# Design review: a minibinder for a gammaproteobacterial thioesterase superfamily protein

The target is a thioesterase superfamily protein from Gammaproteobacteria.

Target sequence: MNEHNLQPSLEALRDQLRGWPYARLIGMGVELRNGGLGFRLTYRDELIGNPALPAIHGGVLGGFMELAAQAQILWEVGHELEGLPRVVDFSIDYLRPGRPEDVMADCRVWRQGQRVANIAVVAWQGDPERIIATARGHFLMPAAAHPPRS

Starting binder: SLEGLTAEERDLLNRFIFPIDDENRLVEPKSAEVELEPDGSATVIVTFPSGETWRIDIEKRPDGWRATVRRLN

Predicted starting complex, target first:
């Protein structure tokens, strides 16, 4: 088998998320889906922002998607960084109210030079085609914590 | 404290603003300035106790809402 996989373990990423106070507060988790990384916001009644609909708090959904993007960057980088990638901008399109159900998110990350990561996030519930929000943004990459010898 | 805000402005913040700073810490905003439009669109300037300042543009769209967050400092 190929031993060139430098991806961090899923458990290591889960441990990092446990160190993020907001990720803990909202109940954010990470899992593998079809060999790729996926994110889950496990439903709790405290996540409801509009009880009349009812609908999940938009700020919670936005924070979940931003943290998912950040976690995806850490996953794909595969080595320790001096700090977390920092938001430059992050734009969220809220397309449907979030039902009182788990929210799933999937991310794509790609680099633009050495310092910038481009992010796309899709959040959905139940059926992957039932998209409730999408997001795009740019993050500034910190330096590697253990710079390579050059 | 966000004491100067109307109930509508507080609801807007709760719907679109999440309380984490540049270091992903749970912090309450120190202040928020809201310019609300009749259609529910808004511009929000949020300042955290650290001095971090963020601009949030909330825009009514034909098919929903858009919120765009940018660091100002």
């Amino acid at each position: 088998m190929n031993e060139h996989n430098l991806q961090p373990s899923l458990e290591a990423l889960r441990d990092q998320l446990r160190g993020w106070p907001y990720a803990r507060l909202i109940g954010m988790g990470v899992e593998l889906r079809n060999g790729g990384l996926g994110f889950r916001l496990t439903y709790r009644d405290e996540l409801i922002g509009n009880p009349a609909l009812p609908a999940i708090h938009g700020g919670v959904l936005g924070g979940f998607m931003e943290l998912a993007a950040q976690a995806q960057i850490l996953w794909e980088v595969g080595h320790e960084l001096e700090g977390l990638p920092r938001v430059v901008d992050f734009s969220i399109d809220y397309l449907r109210p979030g039902r009182p159900e788990d929210v799933m998110a999937d991310c794509r990350v790609w680099r633009q030079g050495q310092r910038v990561a481009n992010i796309a996030v899709v959040a959905w519930q139940g059926d992957p085609e039932r998209i409730i929000a999408t997001a795009r943004g740019h993050f500034l990459m910190p330096a590697a914590a253990h710079p390579p010898r050059s | 404290s966000l004491e100067g805000l109307t109930a509508e402005e507080r609801d807007l913040l709760n719907r679109f603003i999440f309380p984490i700073d540049d270091e992903n810490r749970l912090v309450e905003p120190k202040s928020a300035e809201v310019e609300l439009e009749p259609d529910g669109s808004a511009t929000v300037i949020v300042t955290f106790p650290s001095g971090e300042t963020w601009r949030i543009d909330i825009e009514k769209r034909p098919d929903g809402w858009r919120a765009t967050v940018r660091r100002l400092n």

All structures and binding changes described here are computed predictions, not measurements.

## Ala67→Ile

Ala67, in the binder's fourth strand, forms a backbone hydrogen bond with target Ile92. With isoleucine, the candidate ranks about level with the starting design, which remains the parent. Ile67 keeps the bond and reaches target Tyr94, for no evident gain.

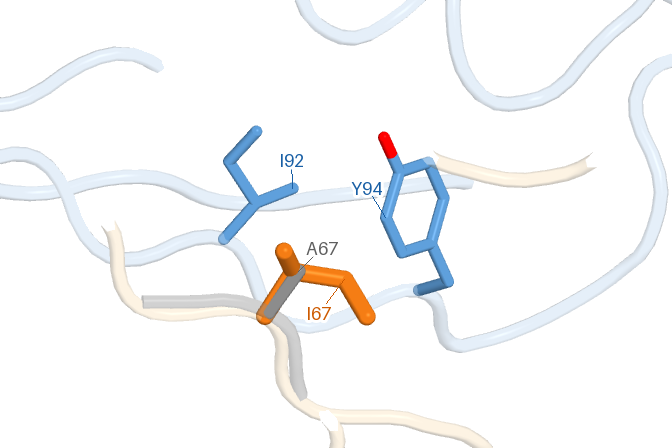
Ala67→Ile beside target Ile92 and Tyr94, with the old side chain gray, the new one orange and target residues blue. Dashes in these pictures mark polar contacts in a single prediction; the text follows the consensus of the predictions, so the two can differ.

## Phe16→Val + Leu26→Ile + Arg70→Lys

The binder's helical Phe16 rests against target Tyr94, loop residue Leu26 against target Tyr22 and Leu25, and strand residue Arg70 against target Asp89. The candidate ranks worse. Ile26 and Lys70 keep those partners, and Ile26 adds target Pro21, but Val16 has no stable contact and binder Arg15 loses its backbone bond to target Gly58. Removing the aromatic ring is a plausible cause, though it is not tested alone.

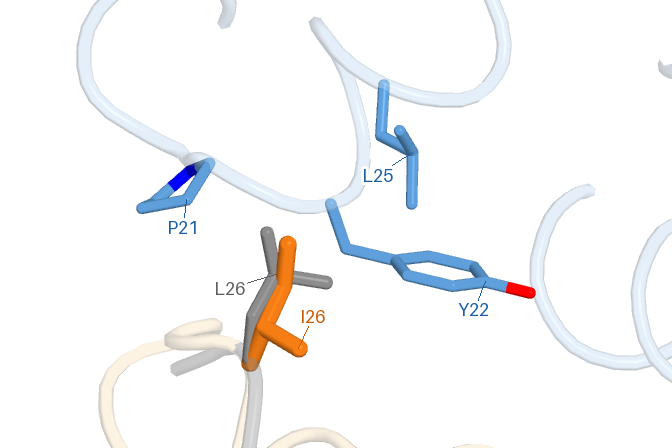
Leu26→Ile with target Pro21, Tyr22 and Leu25.

## Asp63→Trp + Arg66→Trp

Binder loop residue Asp63 grazes target Tyr94 and Leu95, while strand residue Arg66 forms a salt bridge with target Asp93. The pair is predicted to diminish binding. Trp63 hydrogen-bonds to Asp93 and meets Leu95, and Trp66 lies over target Ser91 and Asp93. These contacts may not repay the lost charge pairing.

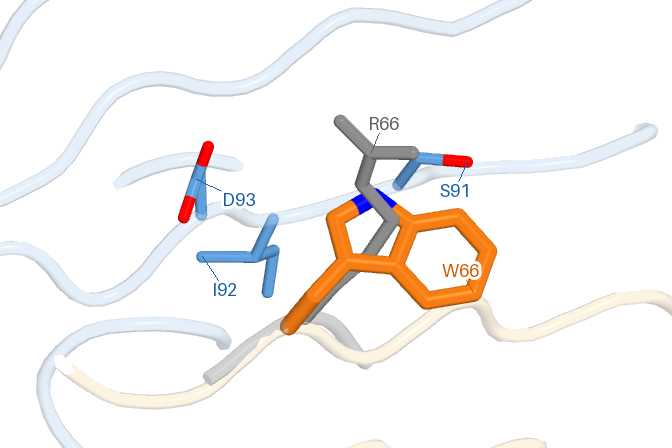
Arg66→Trp with target Ser91, Ile92 and Asp93.

## Ala67→Leu

Binder Ala67 holds target Ile92 through its backbone. With leucine, the modelled interface deteriorates sharply. Leu67 keeps the bond and touches target Tyr94, but binder Phe16 leaves that ring, and binder Asn14 and Arg15 lose bonds to target His57 and Gly58. Leucine probably crowds the binder's helix.

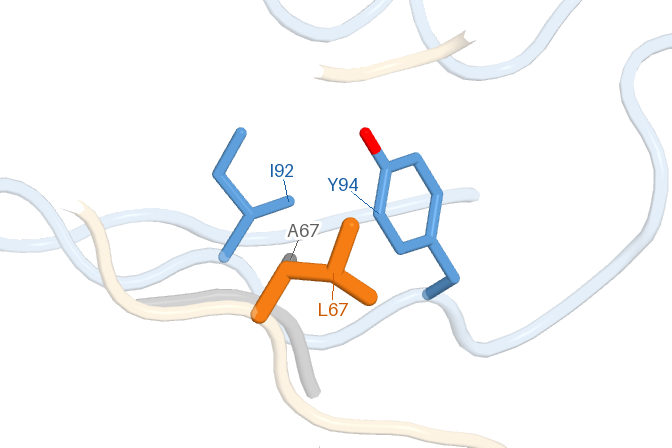
Ala67→Leu with target Ile92 and Tyr94.

## Arg66→Tyr

Here the binder's Arg66, salt-bridged to target Asp93, changes alone. The calculation strongly disfavors the substitution. Tyr66 still lies against Asp93 and hydrogen-bonds to target Ser91, but it is uncharged. As with tryptophan, a ring seems a poor replacement for a cation facing this carboxylate.

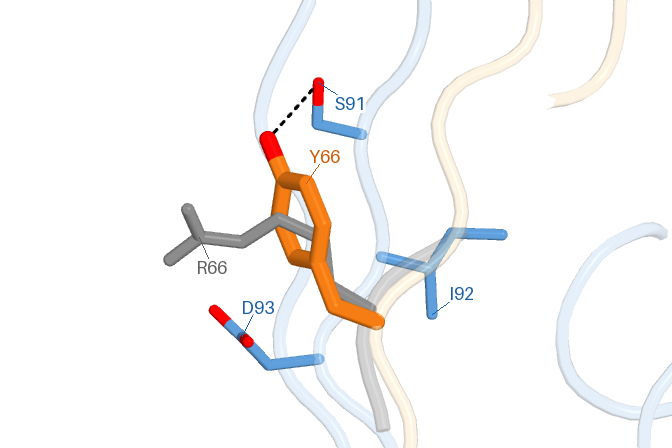
Arg66→Tyr with target Ser91, Ile92 and Asp93.

## Phe18→Leu + Thr68→Ile

Binder loop residue Phe18 covers Gly59, Gly62, Gly63 and Glu66 on a target helix, and strand residue Thr68 hydrogen-bonds to target Ser91. This candidate is predicted to bind worse. Both new side chains only brush the target, and binder Arg70 leaves target Asp89. Glycines expose a flat surface that likely suits a ring, and isoleucine lacks threonine's hydroxyl, so either change could be responsible.

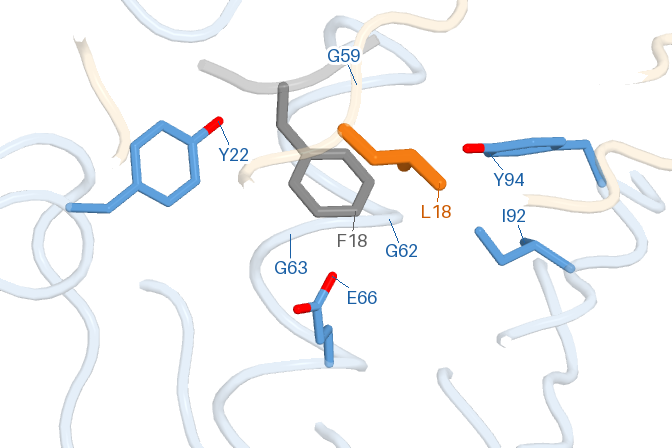
Phe18→Leu with target Gly59, Gly62, Gly63, Glu66 and nearby residues.

## Ile20→Phe + Asp63→Lys

In the binder's loops, Ile20 sits against target Tyr22 and Leu67, and Asp63 skims target Tyr94 and Leu95. The ranking hardly moves, and the parent stays. Phe20 extends to target Gly63 and Glu66, Lys63 remains peripheral, and binder Arg70 loses target Asp89. There appears to be room for a larger hydrophobic residue at position 20.

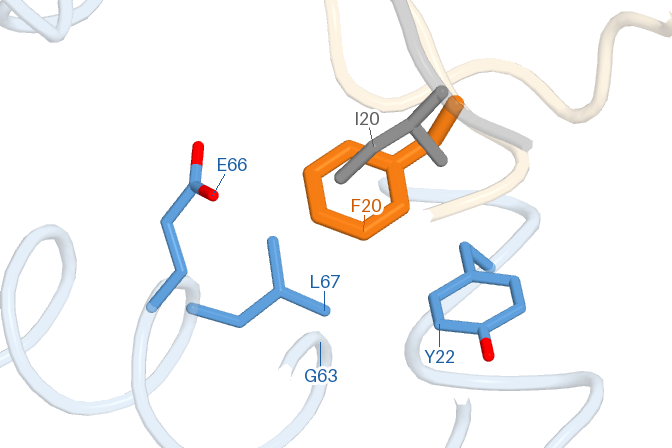
Ile20→Phe with target Tyr22, Gly63, Glu66 and Leu67.

## Ala67→Gly

This substitution strips the methyl group from binder Ala67, the backbone partner of target Ile92. It ranks worse. The bond survives, but binder Arg15 loses its bond to target Gly58. Glycine may make the strand too flexible.

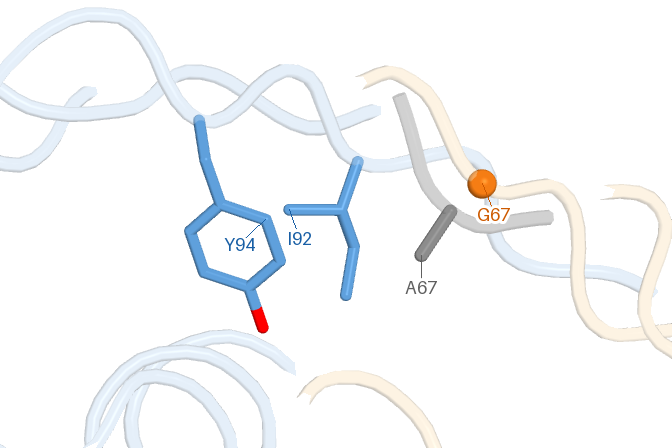
Ala67→Gly with target Ile92 and Tyr94.

## Ala7→Pro + Asn24→Gly + Val69→Thr

The binder's helical Ala7 has no lasting target contact. Its loop residue Asn24 touches target Leu67 and hydrogen-bonds to Gln70, and strand residue Val69 pairs with the backbone of target Phe90. The modelled interface improves, making this the new parent.

Pro7 stays clear of the target, Thr69 keeps the pairing, and Gly24 trades asparagine's contacts for a backbone bond with target Tyr22. Binder Arg15 and Leu26 lose target Gly58 and Leu25, respectively. Glycine may let the loop settle closer, but the credit cannot be divided.

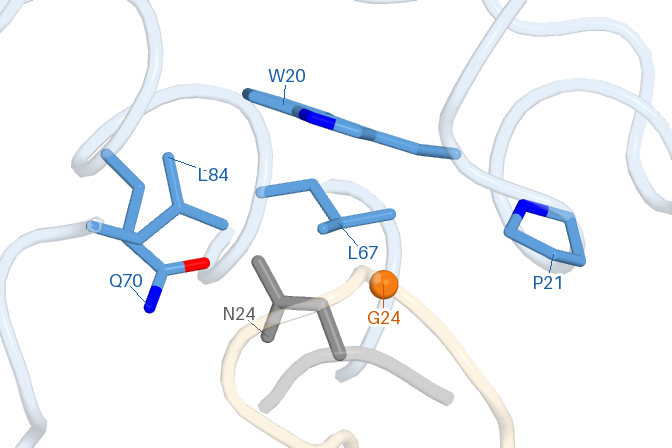
Asn24→Gly with target Trp20, Pro21, Leu67, Gln70 and Leu84.

## Arg15→Ala + Ala67→Ile

Binder Arg15 and Ala67 make backbone bonds with target Gly59 and Ile92. Changing both is predicted to diminish binding greatly. Ala15 touches target His57 and Gly59 without the bond. Binder Ile67 and Leu12 meet target Tyr94 as Phe16 leaves it, and binder Phe18 slips off target Gly62 and Gly63. The helix and following loop appear to shift.

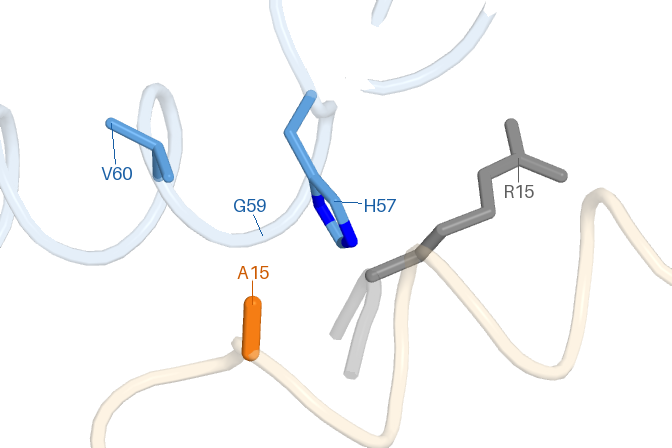
Arg15→Ala with target His57, Gly59 and Val60, the old binder overlaid on the new pose.

## Trp54→Tyr

Trp54, in the binder's third strand, touches target Val87 in the starting design but has no stable contact in the current parent. Tyrosine is favored by the calculation and is carried forward. It only grazes Val87, so contacts explain little, although the smaller ring may fit more easily.

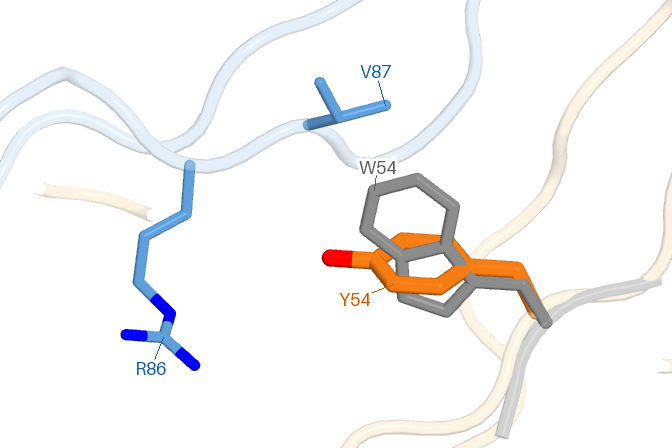
Trp54→Tyr with target Arg86 and Val87.

## Arg15→Ala + Trp65→Tyr

Binder Arg15 bonds to the backbone of target Gly59, while strand residue Trp65 both pairs with and leans on target Tyr94. The candidate ranks far worse. The backbone bonds persist, but Tyr65 loses the side-chain packing and binder Phe18 loses a contact with target Phe90. Both candidates carrying Ala15 fare badly, hinting that arginine contributes beyond its backbone.

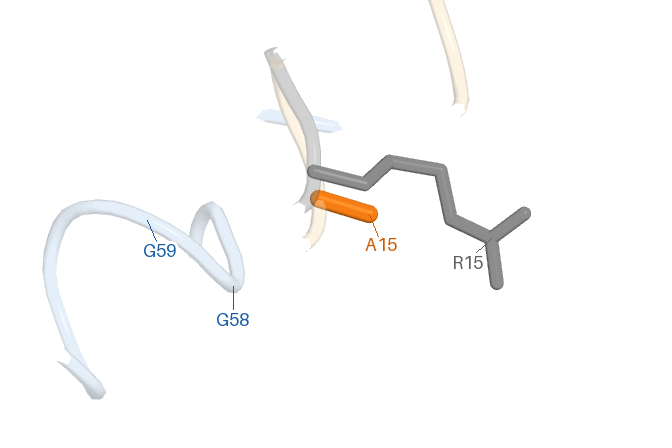
Arg15→Ala with target Gly58 and Gly59.

## Trp65→Tyr + Ala67→Thr + Thr68→Ile

These binder strand residues engage target Tyr94, Ile92 and Ser91, respectively. Predicted binding is much worse. Tyr65 and Thr67 preserve the original contacts, but Ile68 cannot make the hydrogen bond to Ser91, and binder Phe18 leaves target Phe90. The missing hydroxyl may matter, as may added bulk at position 67.

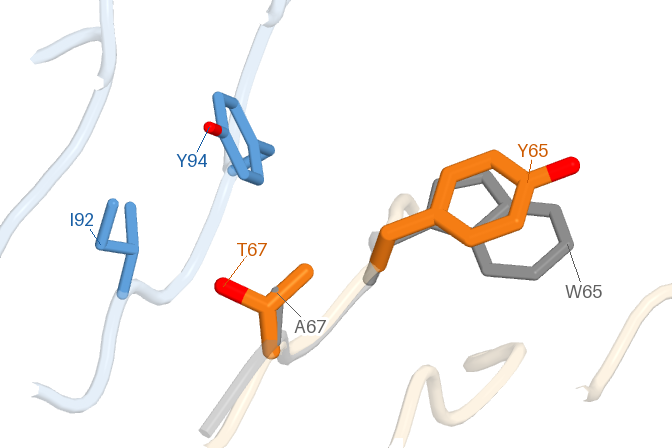
Trp65→Tyr and Ala67→Thr with target Ile92 and Tyr94.

## Ala67→Ile

Binder Ala67, still paired with target Ile92, now changes alone in the updated parent. This time isoleucine ranks worse. It again reaches target Tyr94, while binder Phe18 loses target Phe90. A substitution tolerated in one background can evidently be costly in another.

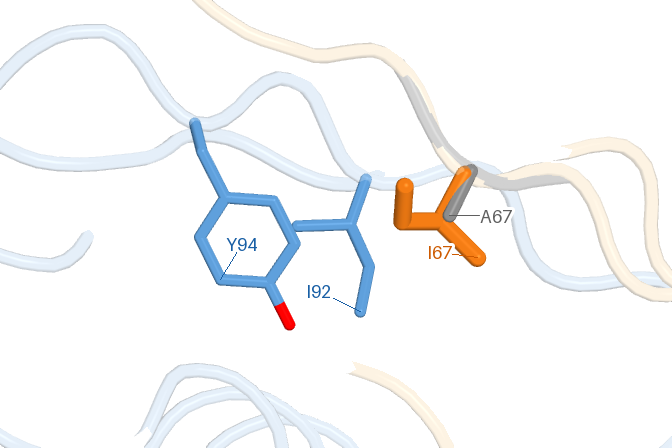
Ala67→Ile in the updated parent, with target Ile92 and Tyr94.

## Leu26→Val + Glu52→Gln

Binder Leu26 touches target Tyr22, and Glu52, in the third strand, forms a salt bridge with target Arg86. The modelled interface deteriorates markedly. Val26 keeps its contact, but Gln52 disengages and binder Phe18 loses target Phe90. Neutralizing a partner of Arg86 is the likeliest cause, though the shorter Val26 may contribute.

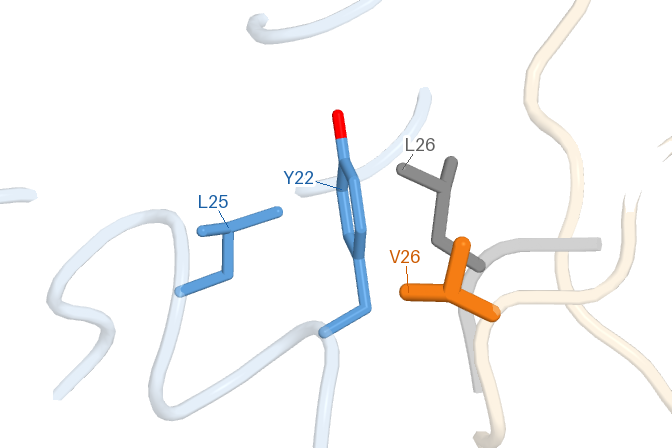
Leu26→Val with target Tyr22 and Leu25.

## Leu26→Ile + Thr68→Tyr + Thr69→Arg

Binder Leu26 contacts target Tyr22, Thr68 hydrogen-bonds to target Ser91, and Thr69 pairs with target Phe90. The combination is heavily disfavored by the calculation. Ile26 adds target Leu25, Tyr68 covers target Asp89 and Ser91, and Arg69 gains a salt bridge to target Glu66. However, the Ser91 hydrogen bond is gone again, and the larger side chains may strain the strand pairing.

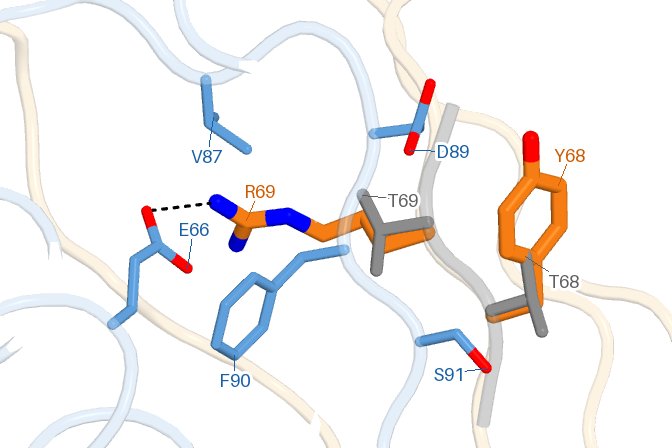
Thr68→Tyr and Thr69→Arg with target Glu66, Val87, Asp89, Phe90 and Ser91.

## Ile17→Val + Glu23→Leu

In the binder's loop, Ile17 makes no steady contact and Glu23 skims target Gly19, Trp20 and Pro21. The pair is predicted to boost binding and becomes the parent. Val17 stays clear, while Leu23 also brushes target Leu84, in nonpolar surroundings that may suit it better than glutamate.

Contacts do not clearly explain the gain, since binder Asn14 loses its bond to target His57 and Phe18 leaves target Phe90. The Phe90 contact therefore seems dispensable.

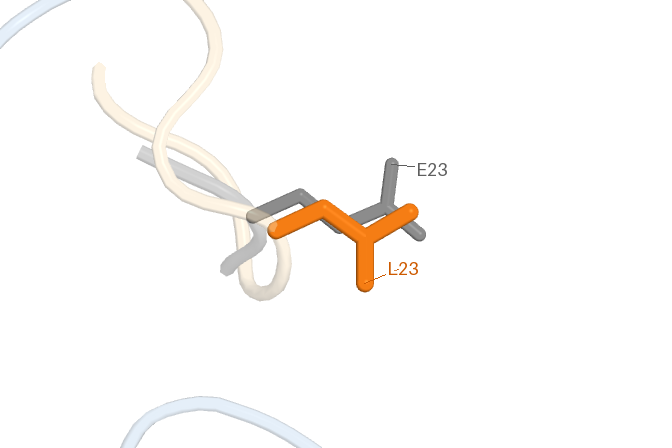
Glu23→Leu, with no target residue close enough to be drawn.

## Phe18→His + Trp65→Val

Binder Phe18 now covers target Gly59, Gly62, Gly63 and Ile92, and Trp65 lies against target Tyr94. Predicted binding is essentially unchanged, so the parent is retained. His18 still covers the glycines and trades Ile92 for a hydrogen bond to target Glu66. Val65 keeps only the backbone bond, while binder Arg66 gains packing on target Asp93. A polar ring seems acceptable at position 18, though gains and losses may cancel.

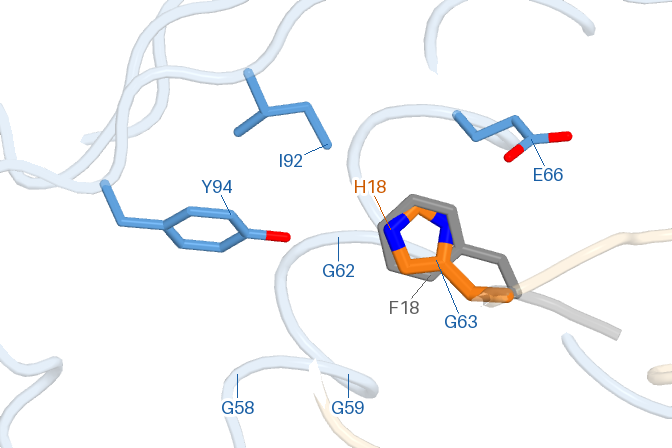
Phe18→His with target Gly59, Gly62, Gly63, Glu66, Ile92 and nearby residues.

## Phe16→Leu + Ala67→Gly

Binder Phe16 rests on target Tyr94, and Ala67 pairs with target Ile92. This candidate is predicted to bind far worse. Gly67 keeps its bond, but Leu16 loses Tyr94. Binder Phe18 also leaves target Gly59 and Ile92, and binder Asp21 loses its bond to target Arg86. Shrinking both residues probably loosens the helix and loop.

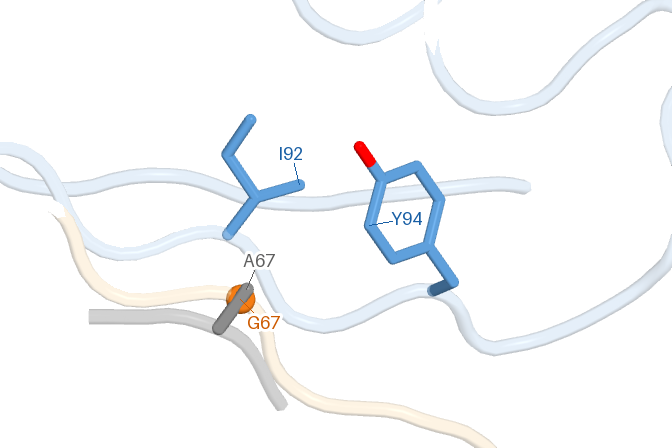
Ala67→Gly with target Ile92 and Tyr94.

## The final design

The best design carries Ala7→Pro + Ile17→Val + Glu23→Leu + Asn24→Gly + Trp54→Tyr + Val69→Thr. It ranks far better than the start, and its interface is predicted with confidence.

Final binder: SLEGLTPEERDLLNRFVFPIDDLGRLVEPKSAEVELEPDGSATVIVTFPSGETYRIDIEKRPDGWRATTRRLN

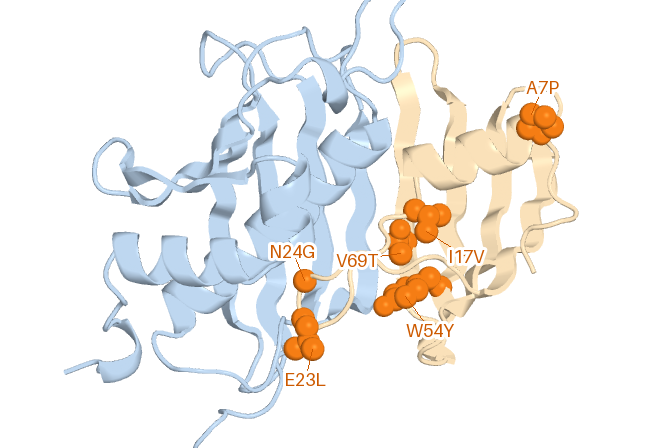
The final complex, with the target pale blue, the binder pale orange and the changed side chains as orange spheres.

## What this target wants

The predictions favor a binder strand whose residues 65, 67, 69 and 71 pair with the backbone of target Tyr94, Ile92, Phe90 and Val88. Along it, they prefer alanine at 67, a small hydroxyl-bearing residue at 68 for target Ser91, and a positive charge at 66 for target Asp93. Nearby, they favor an acidic residue at binder position 52 for target Arg86, and tyrosine over tryptophan at 54, beside target Val87.

In the binder's helix and loop, they favor keeping Arg15, an aromatic residue at 16 against target Tyr94, and a flat ring at 18 over the target's glycines. Hydrophobic residues at 20 and 26 cover target Tyr22, and Gly24 bonds to its backbone. Many of these preferences come from combined substitutions and remain tentative.

The calculations argue against bulk or glycine at binder position 67, smaller aliphatic residues at 16 and 18, and giving up the salt bridges or the Ser91 hydrogen bond for more packing.